The starting design is a 90-residue minibinder directed at 5-carboxymethyl-2-hydroxymuconate isomerase from Gammaproteobacteria. All structures and binding effects described here are computed, and none is measured.

Target sequence: MPHFIIDCSKHLLALRAENEVLRKIHTVAVASGLFDEGDIKVRLRPQAGGLVGGRQSSFIHVFAHIMQGRSMGQRRRLSTAVVAALAALFPDLPRIAMNITEFERATYVNRSMIGFESWPSSIGGTHDTE

Starting design: MNEYEELIRQLQRLRRLSPDELKRRIDAFLERVERVFERFGRRYGGEAFERFMRDFLDDFRRLVQGGDGDYQDYLEILLITLRTVRESDR

Here is the predicted structure of the unmutated complex.
């Protein structure tokens, strides 16, 4: 269930194909060892324009949302790995950053946690917590 | 075989070393890596890349030499970065 949302200046995708960026971030997330690969979601949000300090400028920001339970060190190393990989893809782009926010486990629900087979006899959910 | 491939192989061998063996070899290896990243940065105008990676390599060196022992994540980050630089260096 981790989500990596990549806000990027649209013209950067003329330099690196969208799939190349998506696959690189996916690879970094897998290598972190923090997630089941099948749960990782990566997407780009290309932006036609952007201001930094009031001026037209290019930047990349990755918003990652992950389930609670990882240490600060684990989260910091994940951000470092993603920023390093993006810096190697776009070496002349100085404004690359990432932050991580956490889902609260108690309020996270997905479709597999709602067990249809258990409804006829009782109210219950599945145990899918990814 | 290009220089990136040689560094990637060396890095994979370094992952297998004991902490004491790594301490003895890491400085020479990271000096090579730094020179490669500097050449890449000069070729592509990547001053920001150079500064970021220099700080990363300095932290990595200090962690290994200080004996803290939790450097495996740094090895993995460096491996991915070297592969990405190789892919990006036309």
């Amino acid at each position: 269930m981790p989500h990596f949302i990549i806000d990027c200046s649209k013209h950067l995708l003329a330099l690196r194909a969208e799939n190349e960026v998506l696959r690189k971030i996916h690879t970094v997330a897998v290598a972190s060892g923090l997630f089941d690969e099948g749960d990782i979601k990566v997407r780009l949000r290309p932006q036609a324009g952007g201001l930094v300090g009031g001026r037209q400028s290019s930047f990349i920001h990755v918003f990652a949302h992950i389930m609670q339970g990882r240490s600060m060190g684990q989260r910091r190393r994940l951000s470092t790995a993603v920023v390093a990989a993006l810096a190697a893809l776009f070496p002349d782009l100085p404004r690359i950053a990432m932050n991580i926010t956490e889902f609260e486990r108690a309020t996270y629900v997905n479709r597999s946690m709602i067990g249809f087979e258990s409804w006829p006899s009782s109210i219950g959910g599945t145990h899918d917590t990814e | 075989m290009n220089e990136y491939e040689e560094l990637i192989r060396q890095l994979q061998r370094l992952r297998r070393l004991s902490p004491d063996e790594l301490k003895r070899r890491i400085d020479a290896f990271l000096e090579r890596v730094e020179r490669v990243f500097e050449r890449f940065g000069r070729r592509y105008g990547g001053e920001a890349f150079e500064r970021f990676m220099r700080d990363f390599l300095d932290d990595f060196r200090r962690l290994v030499q200080g004996g803290d022992g939790d450097y495996q994540d740094y090895l993995e980050i460096l491996l991915i970065t070297l592969r990405t630089v190789r892919e990006s260096d036309r």

The binder lies against a helix of the target and the loop that follows it. From its second and third helices, F40, Y44, A48, F49, F52 and F56 cover a mostly nonpolar strip running from target T80 to P94. Its fourth helix sets I77 against target T80 and A81, and I80 against target V28, while D73, T84, E87 and S88 make polar contacts with target R77, K24 and R16. Each candidate is compared with the reference, the best design so far, and its substitutions are kept only if it becomes the new reference.

## Candidate 1: F52T/I77Y

Binder F52 rests on target V83 and A84, and binder I77 on target T80 and A81. The predicted effect of F52T/I77Y on binding is strongly unfavorable. No reliable pose emerges. Losing a ring at one position or crowding the other could be responsible.

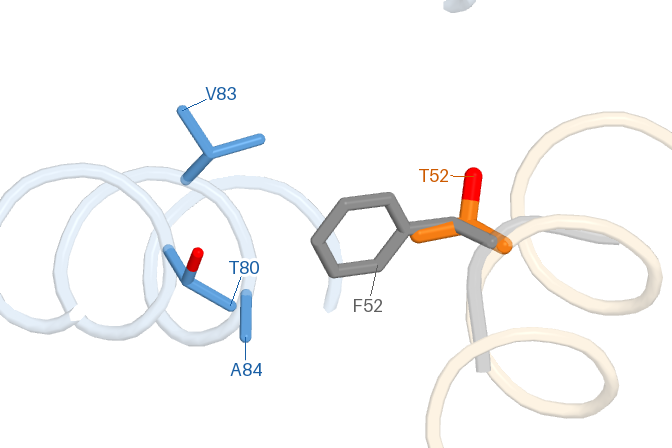
F52T, overlaid on the earlier pose near target T80, V83 and A84, with the old side chain gray, the new one orange and target residues blue. Throughout, dashed lines are the polar contacts of just the one model drawn; the description keeps to bonds found in a majority of the models.

## Candidate 2: E76I/I80D

Binder E76 grazes target A31, and binder I80 lies against target V28. When E76I/I80D is introduced, the modelled complex is much weaker. I76 packs against A31, but D80 finds no steady partner, and the binder's I77 loses target T80 while its E87 loses the salt bridge to target K24. A carboxylate probably suits this nonpolar patch poorly, although neither substitution is tested alone.

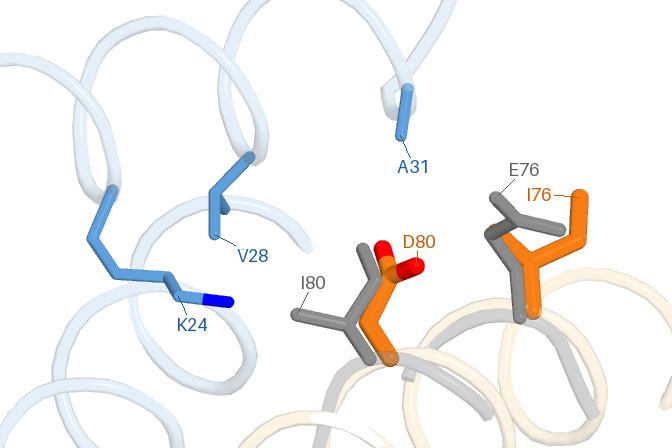
I80D and E76I beside target K24, V28 and A31.

## Candidate 3: I80V

This substitution trims one carbon from binder I80, which contacts target V28. Under I80V, predicted affinity falls sharply. The binder has no dependable placement, leaving no contacts to explain why so small a change costs so much in this background.

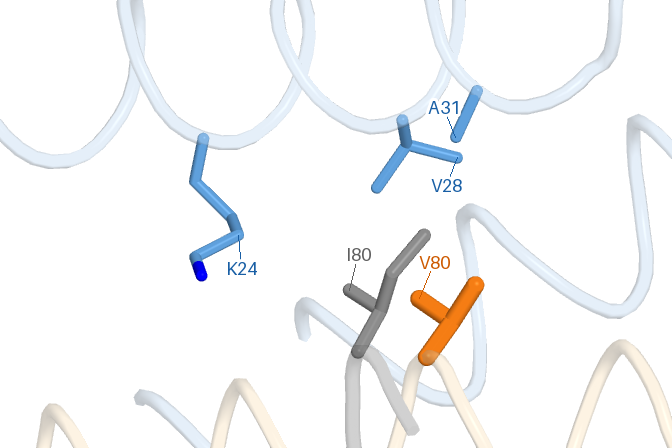
I80V beside target K24, V28 and A31.

## Candidate 4: Y44W

Binder Y44 leans on P91 in the target loop. With Y44W, predicted binding deteriorates relative to the reference. Tryptophan only skims target P91 and D92, suggesting that the larger ring system cannot settle on the proline as tyrosine does.

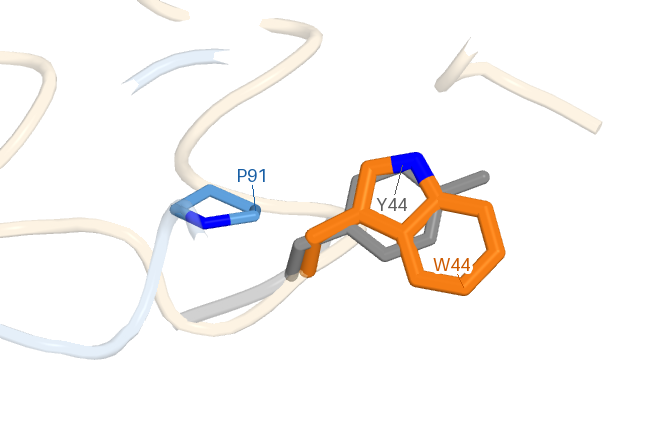
Y44W beside target P91.

## Candidate 5: F52H/I77V

Binder F52 covers target V83 and A84, and binder I77 covers target T80 and A81. The computed effect of F52H/I77V is strongly unfavorable, with no credible pose. Histidine is smaller and more polar than phenylalanine and may cover this surface poorly, but the pairing leaves the cause open.

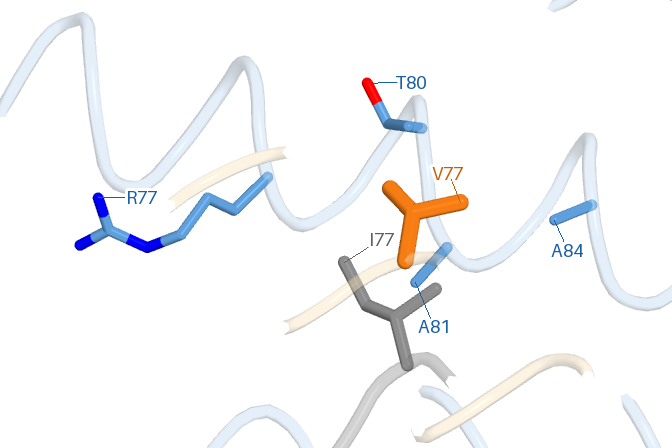
I77V beside target R77, T80, A81 and A84.

## Candidate 6: S88V

Binder S88, near the end of the fourth helix, hydrogen-bonds to target R16 and the backbone of target A88. When S88V is introduced, the modelled complex is tighter, and this candidate becomes the reference. Valine gives up both bonds and packs against target R16 and L89. Nonpolar contact with the leucine, and perhaps the arginine's aliphatic stem, seems worth more than hydrogen bonds that water could also supply.

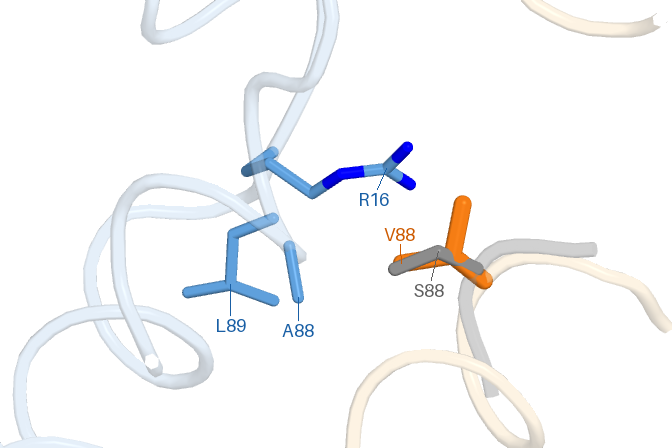
S88V beside target R16, A88 and L89.

## Candidate 7: F49Y/T81I

Binder F49 sits on target A87, A88 and P91, while binder T81 brushes target A84 and A88. Under F49Y/T81I, predicted affinity drops steeply, and the pose becomes uncertain. Either an added hydroxyl or a bulkier residue at 81 might disturb the close approach to these alanines.

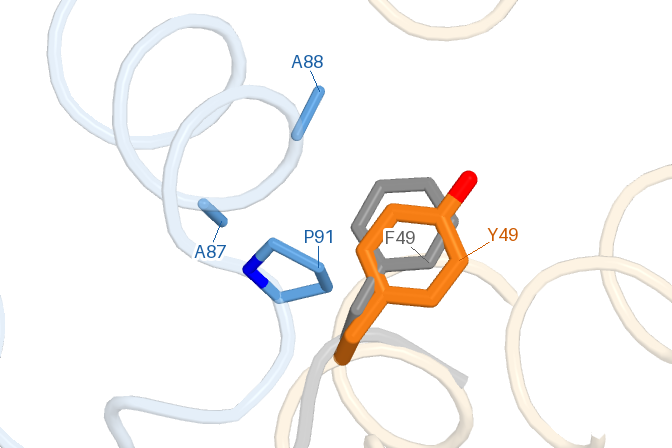
F49Y beside target A87, A88 and P91.

## Candidate 8: F49I

Here only binder F49 changes, replacing the ring that spans target A87, A88 and P91. Relative to the reference, predicted binding deteriorates greatly. No trustworthy pose remains. Isoleucine is also hydrophobic, so the likely deficiency is the reach and flat face of an aromatic ring.

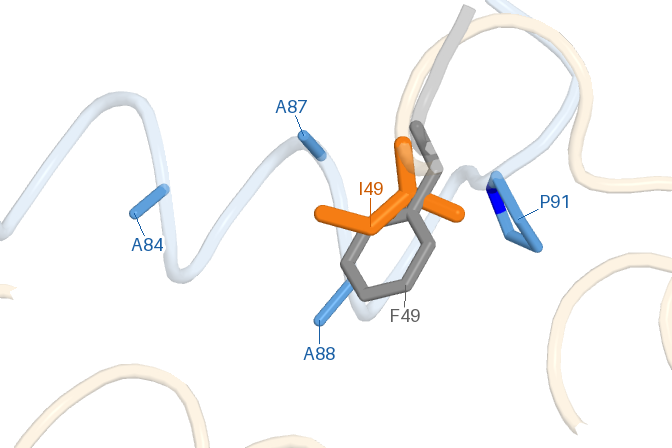
F49I beside target A84, A87, A88 and P91.

## Candidate 9: F49Y/E87L

Binder F49 contacts target A87, A88 and P91. Binder E87 forms a salt bridge with target K24 but also lies near the like charge of target E20. The predicted effect of F49Y/E87L is strongly unfavorable, and the binder cannot be placed reliably. Tyrosine is common to this candidate and candidate 7, which casts suspicion on its hydroxyl, though the lost ion pair may matter too.

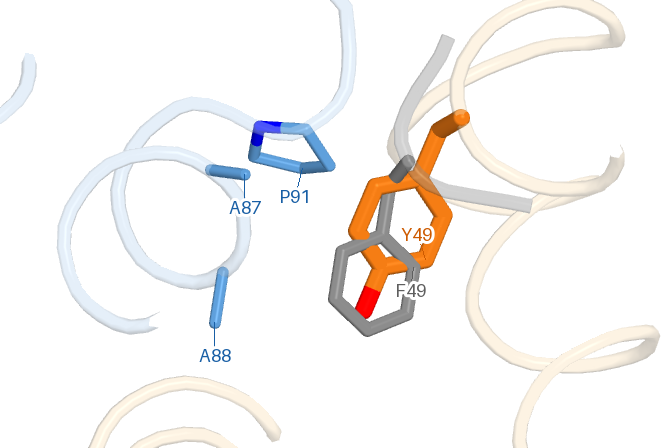
F49Y, overlaid on the earlier pose near target A87, A88 and P91.

## Candidate 10: F40E/V85F

Binder F40 packs against target P91, and binder V85 just reaches target A88. When F40E/V85F is introduced, the modelled complex is far weaker and lacks a convincing pose. A charge beside the proline and a large ring near the alanine are both plausible causes.

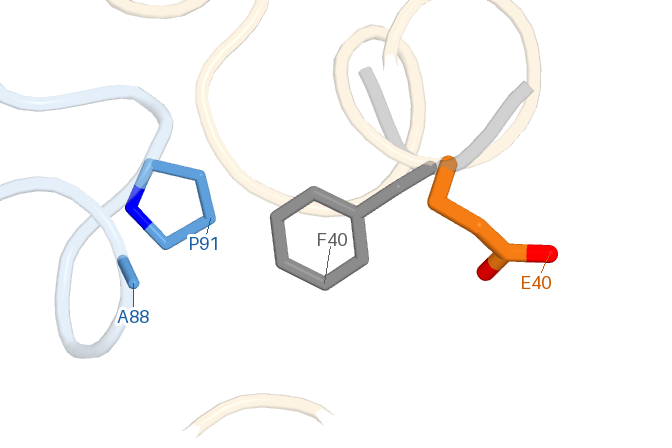
F40E, overlaid on the earlier pose near target A88 and P91.

## Candidate 11: F49W/D73S

Binder F49 lies over target A87, A88 and P91, and binder D73 forms a salt bridge with target R77. Under F49W/D73S, predicted affinity hardly moves, so the reference stands. W49 keeps all three partners, and S73 hydrogen-bonds to the arginine and packs against it. Both replacements appear to preserve their roles, although opposing effects could be cancelling.

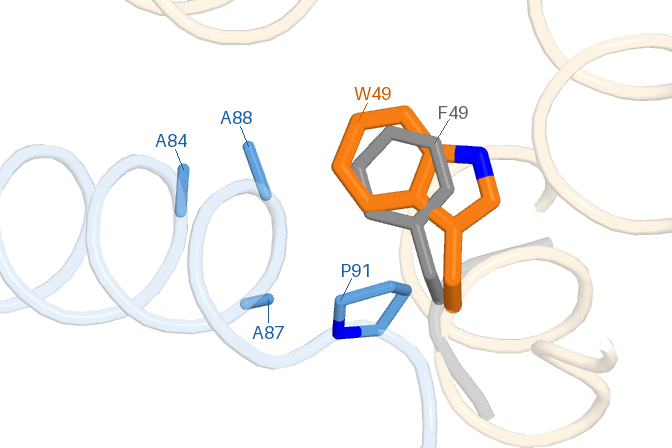
F49W beside target A84, A87, A88 and P91.

## Candidate 12: F52I

Binder F52, which rests on target V83 and A84, now changes alone. Relative to the reference, predicted binding declines. Isoleucine makes only glancing contact with target V83 and A87. As with threonine and histidine, a smaller side chain probably leaves this patch poorly covered.

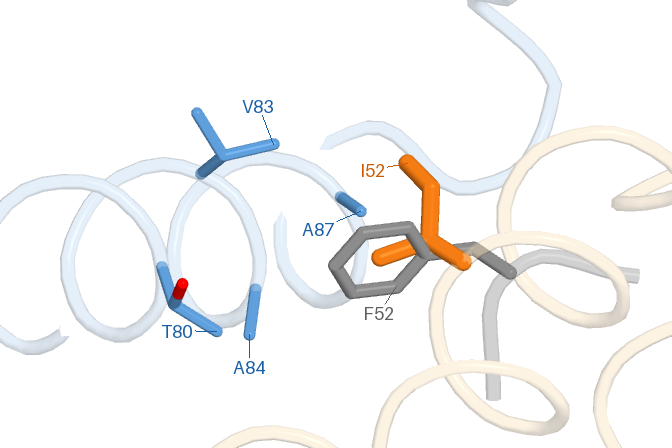
F52I beside target T80, V83, A84 and A87.

## Candidate 13: Y71S/I80V

Binder Y71 has no lasting target contact, and in the current reference binder I80 only grazes target V28, A31 and A85. The predicted effect of Y71S/I80V is favorable, making this the new reference. S71 remains off the interface and V80 keeps the same light contacts, while binder D70 gains packing against target R77. These contacts do little to explain the gain. Since I80V fared badly in candidate 3, its effect seems to depend on context, here S88V, Y71S or both.

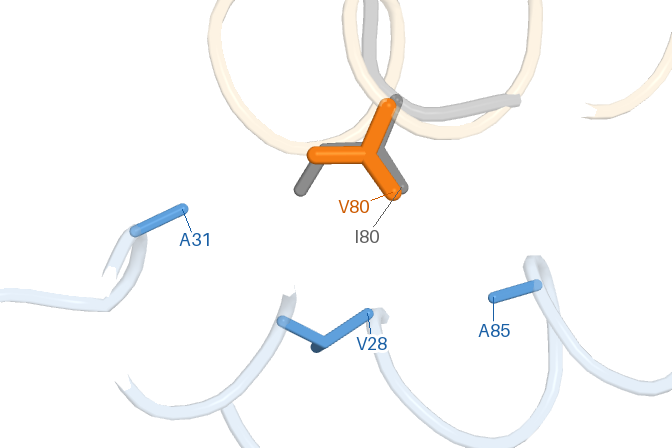
I80V beside target V28, A31 and A85.

## Candidate 14: A48S

Binder A48 sits against P94 in the target loop. When A48S is introduced, the modelled complex is weaker. Serine retains that contact and hydrogen-bonds to the backbone of target P91 and L93, but binder F56 loses target T80. The new bonds may shift the third helix, or fail to repay the cost of taking a hydroxyl out of water.

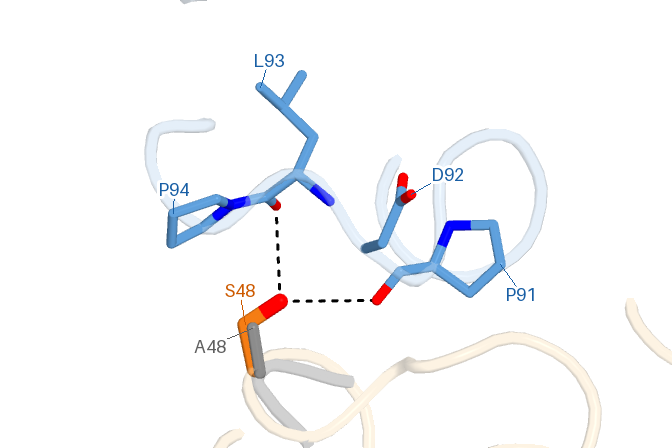
A48S beside target P91, D92, L93 and P94.

## Candidate 15: F49V/D73Y

Binder F49 bridges target A87, A88 and P91, and binder D73 pairs with target R77. Under F49V/D73Y, predicted affinity falls sharply, and no well-defined pose results. Valine plausibly shares isoleucine's lack of reach at 49, though the tyrosine at 73 may contribute.

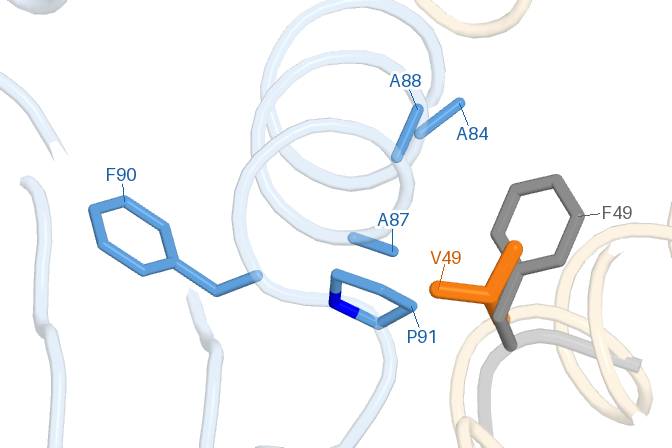
F49V, overlaid on the earlier pose near target A84, A87, A88, F90 and P91.

## Candidate 16: A48F/I77V

Binder A48 touches target P94, and binder I77 now contacts target R77, T80 and A81. With A48F/I77V, predicted binding is essentially unchanged, and the reference is retained. F48 reaches target L93 as well as P94, V77 keeps only T80 and A81, and binder E87 no longer lies near target E20. Gains and losses may balance. The tolerance of valine here points toward F52H as the larger problem in candidate 5.

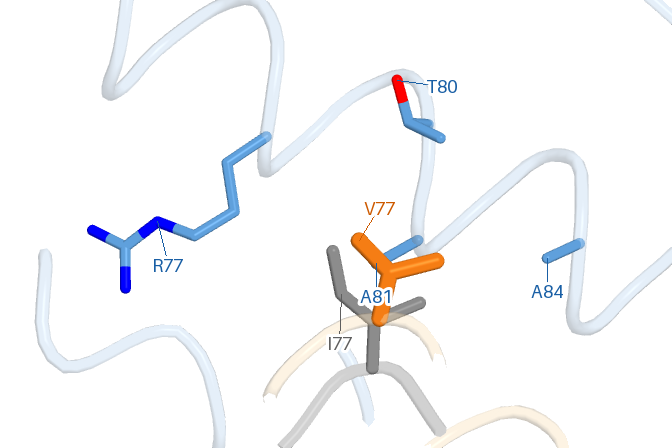
I77V beside target R77, T80, A81 and A84.

## Candidate 17: V85A

Binder V85 makes only light contact with target A88. The computed effect of V85A on binding is unfavorable. Alanine keeps that contact and binder F40 gains packing on the same residue, but target R77 loses its contacts with binder D70 and I77, including a salt bridge to D70. Such distant changes suggest that V85 helps position the fourth helix.

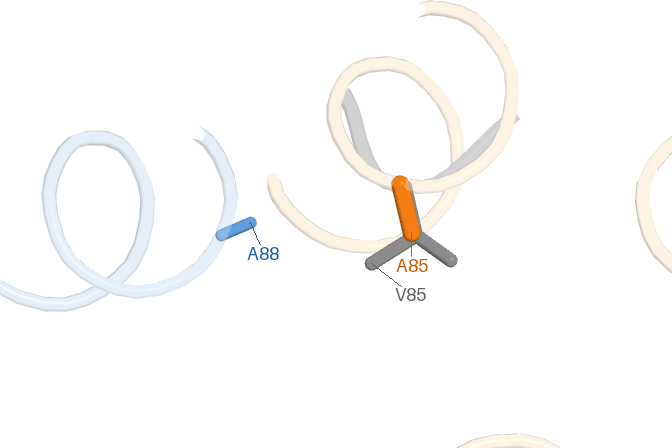
V85A beside target A88.

## Candidate 18: G45K/I77V

Binder G45, in a loop, skims target P91 and D92, while binder I77 meets target R77, T80 and A81. When G45K/I77V is introduced, the modelled complex is tighter, and this candidate becomes the reference. K45 still only skims the loop, and V77 keeps T80 and A81. Binder F49 gains a backbone-to-backbone hydrogen bond with target P91, and binder T84 gains packing on target A85. Binder E76 leaves target A31 for target R77, which binder D70 releases. A subtle reseating may explain the gain, but neither substitution can be credited alone.

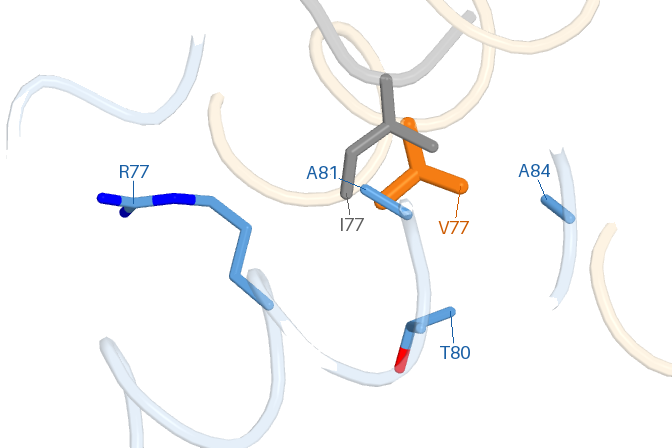
I77V beside target R77, T80, A81 and A84.

## The resulting design

The best design overall is candidate 18, carrying G45K/Y71S/I77V/I80V/S88V. Its predicted binding is far better than that of the starting design, and its interface is modelled with confidence.

Final sequence: MNEYEELIRQLQRLRRLSPDELKRRIDAFLERVERVFERFGRRYKGEAFERFMRDFLDDFRRLVQGGDGDSQDYLEVLLVTLRTVREVDR

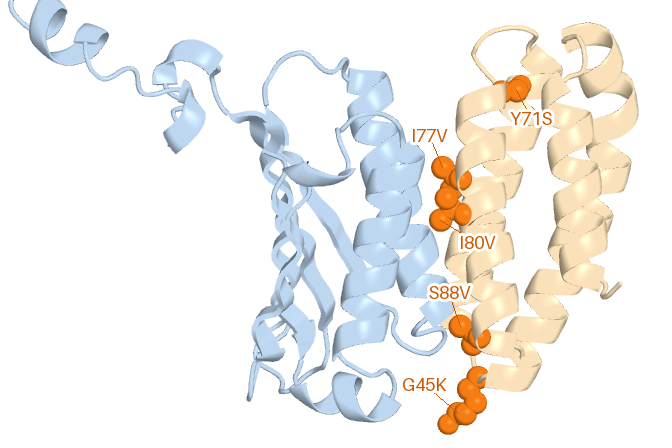
The final complex, with the target pale blue, the binder pale orange and side chains that differ from the start shown as orange spheres.

## What the target wants from a binder

The predictions favor aromatic cover for the target's small nonpolar residues. Binder position 49, over target A87, A88 and P91, suits phenylalanine, with tryptophan tolerated alongside D73S. Position 52 prefers phenylalanine over target V83 and A84. Binder F40 and Y44 remain on target P91, and F56 on target T80.

Along the binder's fourth helix, they favor compact nonpolar side chains: valine at 88 against target R16 and L89, valine over alanine at 85, and valine at 77 and 80 in a suitable background. Polar partners serve the target's basic residues, with binder D73 and E76 at R77 and binder T84 and E87 at K24, though their individual contributions are not isolated.

The predictions argue against replacing the rings at binder positions 49 and 52 with smaller side chains, and against tryptophan at 44 or serine at 48. Tyrosine at 49 and acidic residues at 40 or 80 also look risky, on the evidence of paired substitutions only. At this largely nonpolar site, they favor well-fitted packing over additional hydrogen bonds.